Interviewer: The target is an NADP-dependent oxidoreductase domain-containing protein from Agaricomycetes incertae sedis.

Target sequence: MPSRVPLLFGTATIGGAGHTAVRVSDTSSAQRLLDSYLNLGYKELDAARIYGDGTTEEALGKVSLRGGTVDTKILPMQPGDHSPAKLRATLDVSLKALHPHKIRILYLHAPDRSVPYIDTVRAINEFHKEGKFEEFGLSNYPAWDVVDIIHLCKENGFVQPTVYQG

Starting minibinder: GEPDLEYEYVPDEPLPPGLKDRVTLDFALDEDDPHRLKPVRRVQPASPSGDRIVVTLDENGDLVVRLGDDETVLPLN

Folding the sequences together gives this model.
């Protein structure tokens, strides 16, 4: 294993032409770009539901990951978006867009404070039990919320966050 | 100015133990060389351990990523 640093390819540059941050939109060009990275022995791709205005995940579904993995994130666009029903709906959109690729790490992309964290992490645990992702991550949460969420997960026997992205 | 050749992250405070460190880099194809990866924006650093992240470009045009004492070299040529 050549890398000592846990390095990921940030995929926000891949998606539909004209969308936010997208620089590579043609499927064969996207495949070539990813191959240049993956052929160096790295495996991990970092995505999000909102990257490329939703088009990044769709573009990744059209390419081979060459045995690599993809992570994704669910941002609360509005208060309530981390409720169990809305999380499930959004996760199912990501799974469909990324098909046939599975999600390795599922992040909560930022806090939704309008939903009690216990309700959110219970839903995350249900998705984990359903096999919809492998590891749980948090992004853009302040340290005290990370502590609170880990504590809630431990107390309830839920899957715990193991990854953070700031 | 955003330096493509050097990026340094020192976290303000560490997160709880047990969370993995990660370094994410965004890339595009180089307009002048279609076989070269081109970094296109700053790294999204995640150093829950509190280790410093440094991203530089060396004399050979290779990207060097450091996390604390650990290093990897990403050949771009």
């Amino acid at each position: 294993m050549p890398s000592r640093v846990p390095l990921l390819f940030g995929t926000a540059t891949i998606g539909g032409a004209g969308h936010t941050a997208v620089r590579v939109s043609d499927t064969s060009s996207a495949q070539r770009l990813l191959d240049s990275y993956l052929n160096l022995g790295y495996k991990e791709l970092d995505a999000a539901r909102i990257y490329g205005d939703g088009t990044t995940e769709e573009a990744l579904g059209k390419v081979s990951l060459r045995g690599g993995t993809v992570d994704t994130k669910i941002l609360p666009m509005q208060p309530g978006d981390h409720s169990p029903a809305k999380l499930r709906a959004t996760l199912d959109v990501s799974l469909k867009a990324l098909h046939p690729h599975k999600i390795r790490i599922l992040y909560l992309h930022a806090p939704d404070r309008s939903v009690p964290y216990i309700d959110t992490v219970r839903a995350i645990n249900e998705f984990h039990k359903e096999g919809k992702f492998e590891e749980f991550g948090l992004s853009n949460y302040p340290a005290w919320d990370v502590v609170d969420i880990i504590h809630l997960c431990k107390e309830n026997g839920f899957v715990q966050p193991t990854v953070y992205q700031g | 100015g955003e330096p493509d050749l050097e990026y340094e992250y020192v976290p303000d405070e560490p997160l709880p133990p047990g969370l993995k460190d990660r370094v994410t880099l965004d890339f595009a194809l180089d307009e002048d060389d279609p076989h070269r990866l081109k970094p296109v924006r700053r790294v999204q650093p995640a150093s829950p351990s509190g280790d410093r992240i440094v991203v530089t470009l060396d004399e050979n045009g290779d990207l060097v990523v450091r996390l604390g004492d650990d290093e990897t070299v990403l050949p771009l040529n």

Designer: All structures and binding outcomes here are computed predictions, not measurements.

Interviewer: If we swap in F27L, G50E and L67F, does the binder hold on any differently?

Designer: Yes, its predicted hold is far weaker, with no reliable pose. Binder F27 originally rests against target F9 and Y37, and binder L67 against target V5 and P6, while G50 has no steady partner. Either hydrophobic patch may be disturbed.

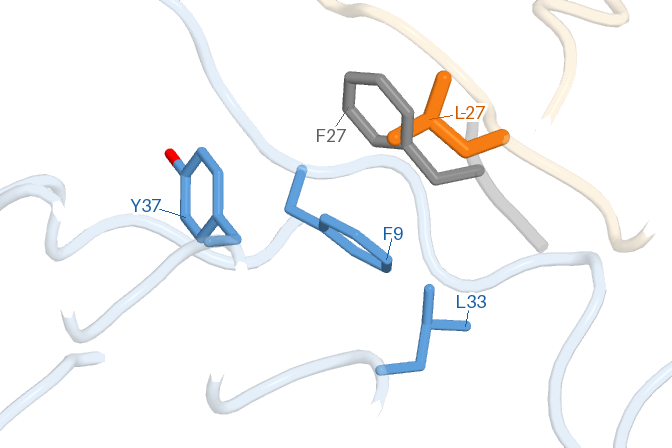
Binder F27L near target F9, L33 and Y37, with the old side chain gray, the new one orange and target residues blue. Each close-up shows one of several predicted models, with close polar atoms joined by dashes; the discussion ignores those that don't recur across predictions.

Interviewer: Explain what L37F and V40I do to binding.

Designer: They leave predicted binding about unchanged, so the start remains the current lead. Binder position 37 trades target Y37 for L33, and I40 reaches target T13 as well as R23. The extra bulk seems tolerated without benefit.

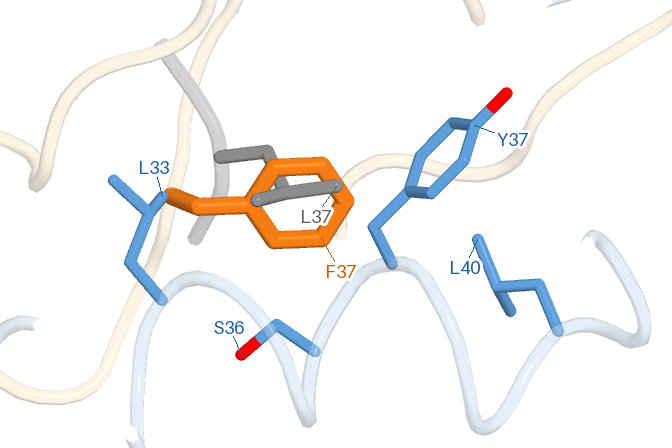
Binder L37F beside target L33, S36, Y37 and L40.

Interviewer: Hypothetically, would R41Q, E71D and L74T make binding worse or better?

Designer: Far worse, in the model. Binder positions 41 and 71 hardly engage, but L74 nestles against target L7, Y37, L40 and Y42. The smaller, polar threonine loses all of that, making it the likeliest cause.

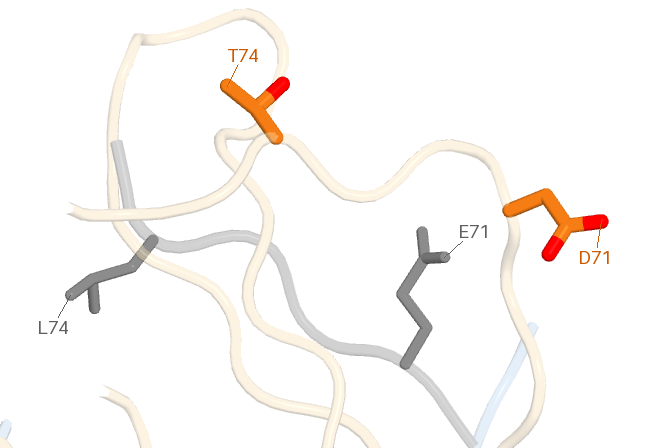
Binder L74T and E71D, with the old binder overlaid on the new pose.

Interviewer: Is a variant with L15D, K20R and L67F likely to gain or lose affinity?

Designer: It probably loses predicted affinity. Binder loop residue 15 gives up its packing against target A143 and Y164, a surface that may suit charge poorly. Binder R20 preserves the salt bridge to target E135, while F67 exchanges target P6 for R4.

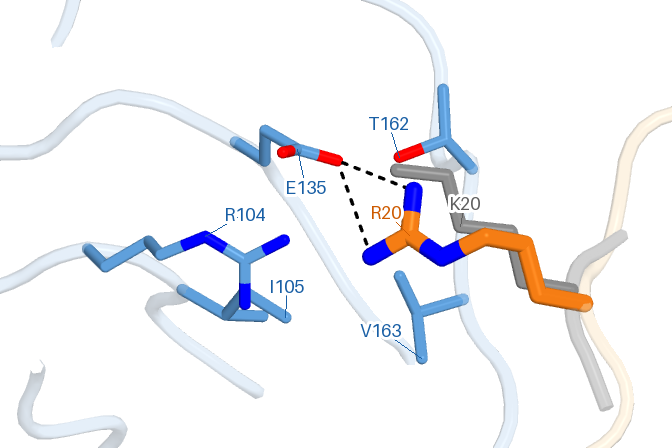
Binder K20R near target R104, E135 and T162.

Interviewer: Would ordering A46S with T72D give me a better binder?

Designer: Yes, a better predicted binder, and it becomes the current lead. The binder's new serine hydrogen-bonds to the backbone of target Y164. Binder D72 keeps threonine's hydrogen bond to target Y42 and adds others to S3 and the backbone of R4 and V5. Either substitution could help by satisfying exposed polar groups.

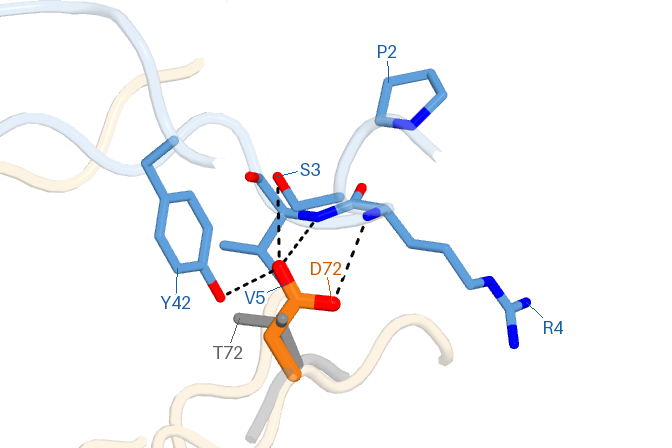
Binder T72D among target S3, R4, V5 and Y42.

Interviewer: Sort E2A, R22P and T24V together: stronger binder, weaker binder, or no change?

Designer: Much weaker, as modelled. Proline removes binder R22's salt bridges to target E44 and D71, and lacks the backbone NH that strands use for pairing. That seems more important than binder V24 shifting from target L8 to Q165, or position 2, which makes no steady contact.

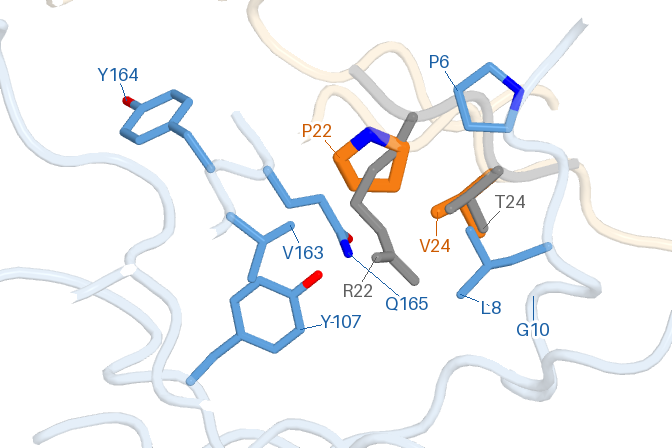
Binder R22P and T24V near target L8, Y107, V163 and Q165.

Interviewer: With L15F and D72L swapped in, does the hold change?

Designer: Not really; the prediction is about the same. Binder F15 keeps leucine's partners, target A143, V146 and Y164. Binder L72 loses aspartate's hydrogen bonds but reaches target L7, so hydrophobic packing may compensate.

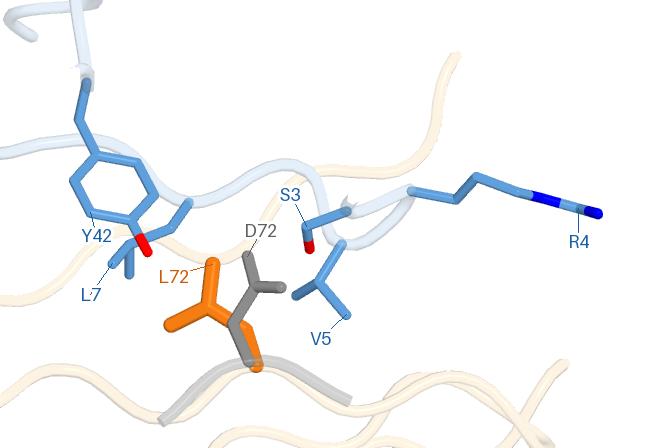
Binder D72L beside target S3, V5, L7 and Y42.

Interviewer: What do T24V, L37F and L67F do to binding?

Designer: They impair predicted binding. Binder V24 retains its partners, but F37 loses target Y37 and F67 loses target P6. Since L37F is tolerated in an earlier step, I suspect the rigid ring at 67, though it is never changed alone.

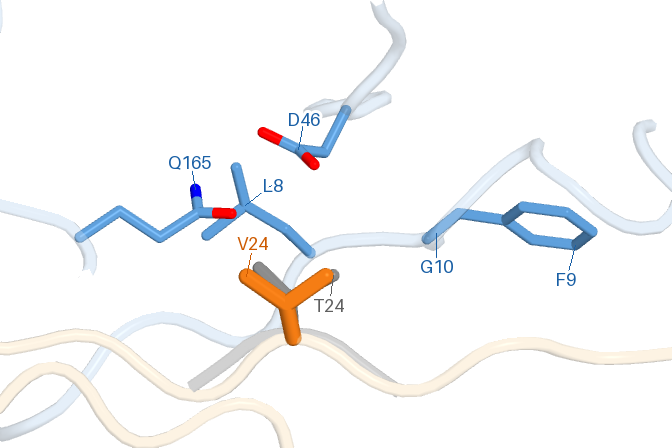
Binder T24V near target L8, D46 and Q165.

Interviewer: Would V40T, R41D and P45A make this binder worse or better?

Designer: Better, by prediction, and all three join the current lead. Their own contacts don't explain it: binder 40 still meets target R23, 41 has no steady partner, and 45 only grazes target G166. Nearby, binder Q44 and S46 gain packing against target Q165 and Y164, respectively.

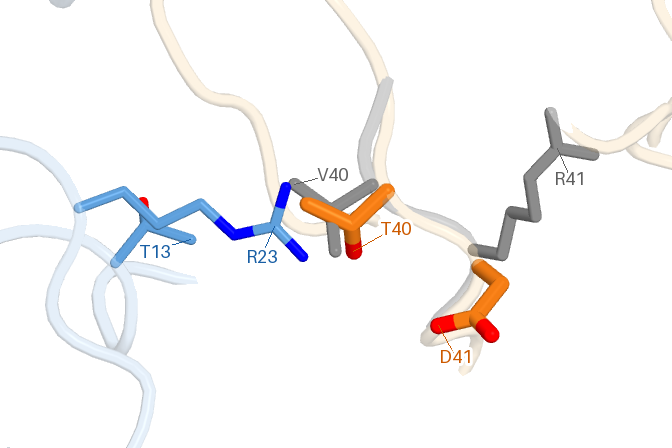
Binder V40T and R41D with target T13 and R23.

Interviewer: Assess whether P16M, R22D and D26S are likely to gain or lose affinity.

Designer: Expect a large loss. Binder D22 forfeits the salt bridges and brings negative charge toward target E44 and D71, a plausible cause. Binder M16 also loses target I150. A new hydrogen bond from binder S26 to the backbone of target G10 doesn't rescue the variant.

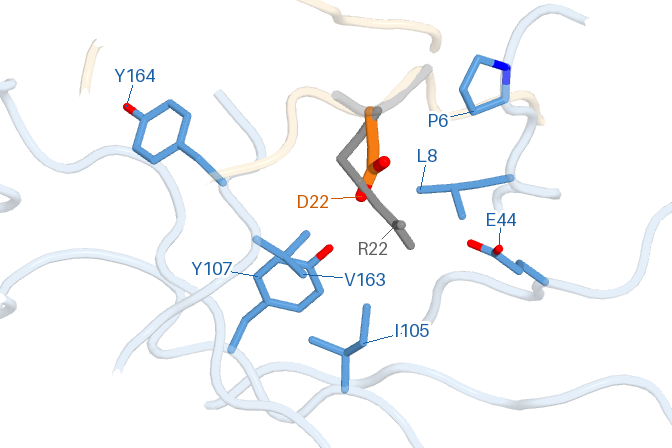
Binder R22D near target L8, E44 and V163.

Interviewer: Would ordering P16T, S46N and V65A improve on what I have?

Designer: No, it is predicted to be far worse, and its placement is uncertain. In the current lead, binder P16 lies against target helix residues V146, V147 and I150, S46 bonds to target Y164, and V65 covers target V5 and L7. Lost hydrophobic surface or crowding at 46 could be responsible.

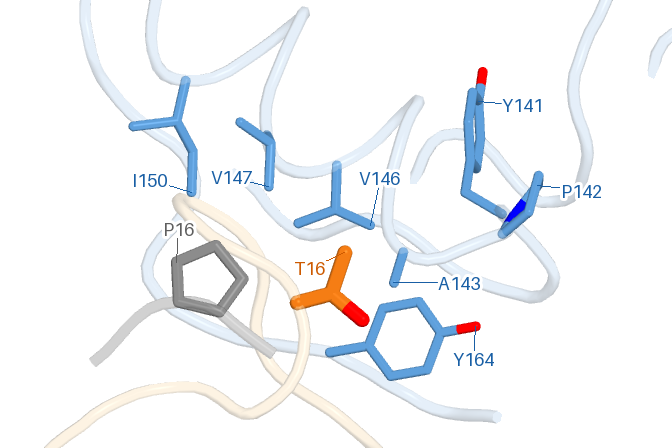
Binder P16T overlaid on the earlier pose, near target V146, V147 and I150.

Interviewer: Which bin fits T24V, L25V and T40V: stronger, weaker, or no change?

Designer: No real change in the prediction. Binder V24 loses threonine's hydrogen bond to target Q165 but still contacts L8 and D46. Binder V25 preserves backbone pairing with target L8 and G10, and V40 stays against target R23.

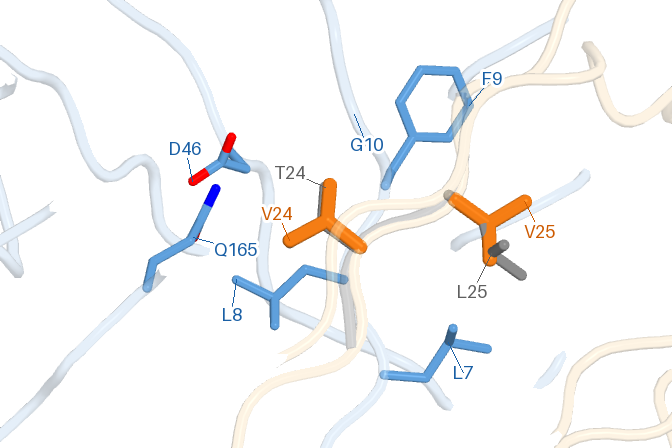
Binder T24V and L25V along target L7, L8, G10 and Q165.

Interviewer: If we swap in T24V and L25V with L67M, does it hold on differently?

Designer: Yes, it is predicted to hold on better, and becomes the current lead. The valines behave as before, and binder M67 meets target V5 and P6 just as leucine does. Flexible methionine may fit more comfortably, but this variant also differs from the previous step in keeping binder T40, so the credit is uncertain.

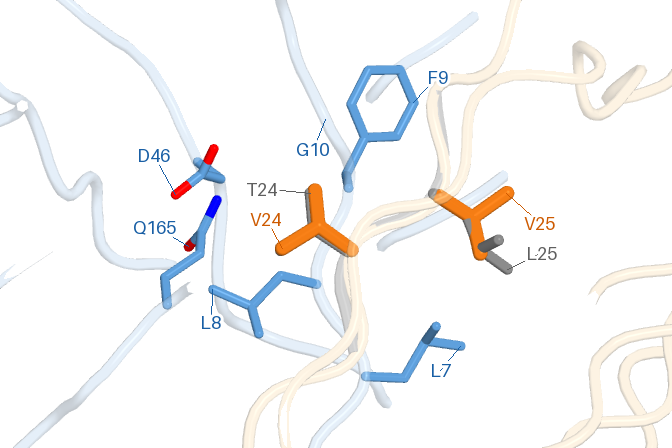
Binder T24V and L25V beside target L7, L8, F9 and D46.

Interviewer: Explain how L29N, H35N and T40H affect binding.

Designer: They severely impair predicted binding, leaving no trustworthy pose. Binder L29 normally leans on target S29 and L33, H35 skims target R32 and S36, and T40 meets target R23. Polar asparagine at 29 may spoil the helix contact, or histidine may be too bulky at 40.

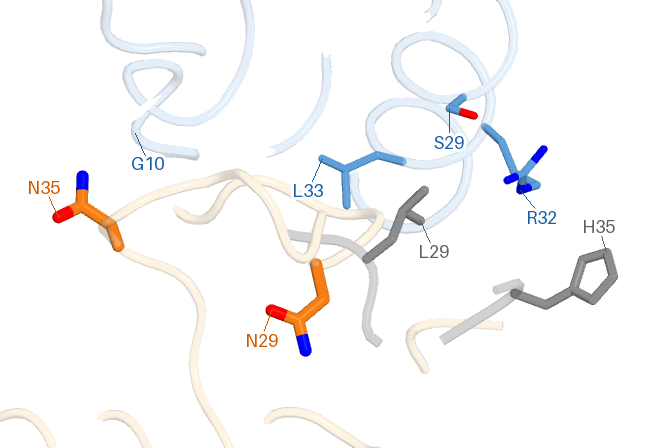
Binder L29N and H35N overlaid on the earlier pose, near target S29, R32 and L33.

Interviewer: Hypothetically, would P16L and D26I be worse or better?

Designer: Neither, as computed. Binder L16 trades target V147 and I150 for A143, while I26 adds contact with target T13. Binder F27 loses its hydrogen bond to that threonine, so gains and losses may cancel.

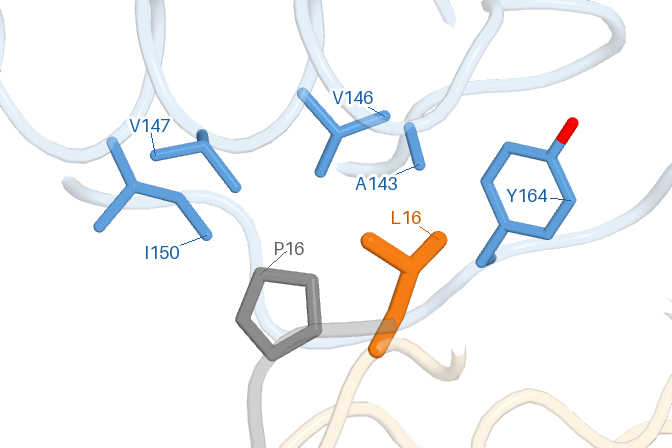
Binder P16L near target A143, V146, V147 and I150.

Interviewer: Which design is best overall?

Designer: The one carrying T24V, L25V, V40T, R41D, P45A, A46S, L67M and T72D. It is predicted to bind far better than the start, with a confidently modelled interface.

Final sequence: GEPDLEYEYVPDEPLPPGLKDRVVVDFALDEDDPHRLKPTDRVQASSPSGDRIVVTLDENGDLVVRMGDDEDVLPLN

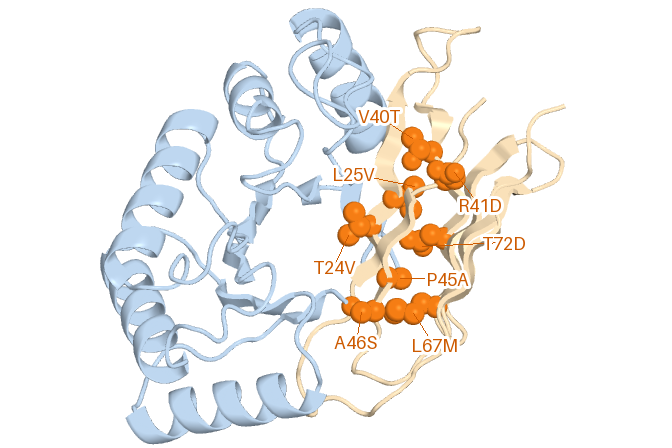
The final complex, with the target pale blue, the binder pale orange and side chains that differ from the start as orange spheres.

Interviewer: What does this target want from a binder?

Designer: The predictions favor a binder strand whose positions 23 and 25 pair with the backbone of target P6, L8 and G10, alongside binder R22 bridging to target E44 and D71. They favor hydrophobic binder side chains at 15 and 16 near target V146, at 27, 29 and 37 around target L33 and Y37, and at 65, 67 and 74 around target V5 and L7. Binder serine 46 and aspartate 72 supply hydrogen bonds, although leucine at 72 also appears acceptable.

Because the substitutions come in groups, the warnings are inferences. In the binder, avoid proline or aspartate at 22, charge at 15, phenylalanine at 67, and polar replacements for L29 or L74.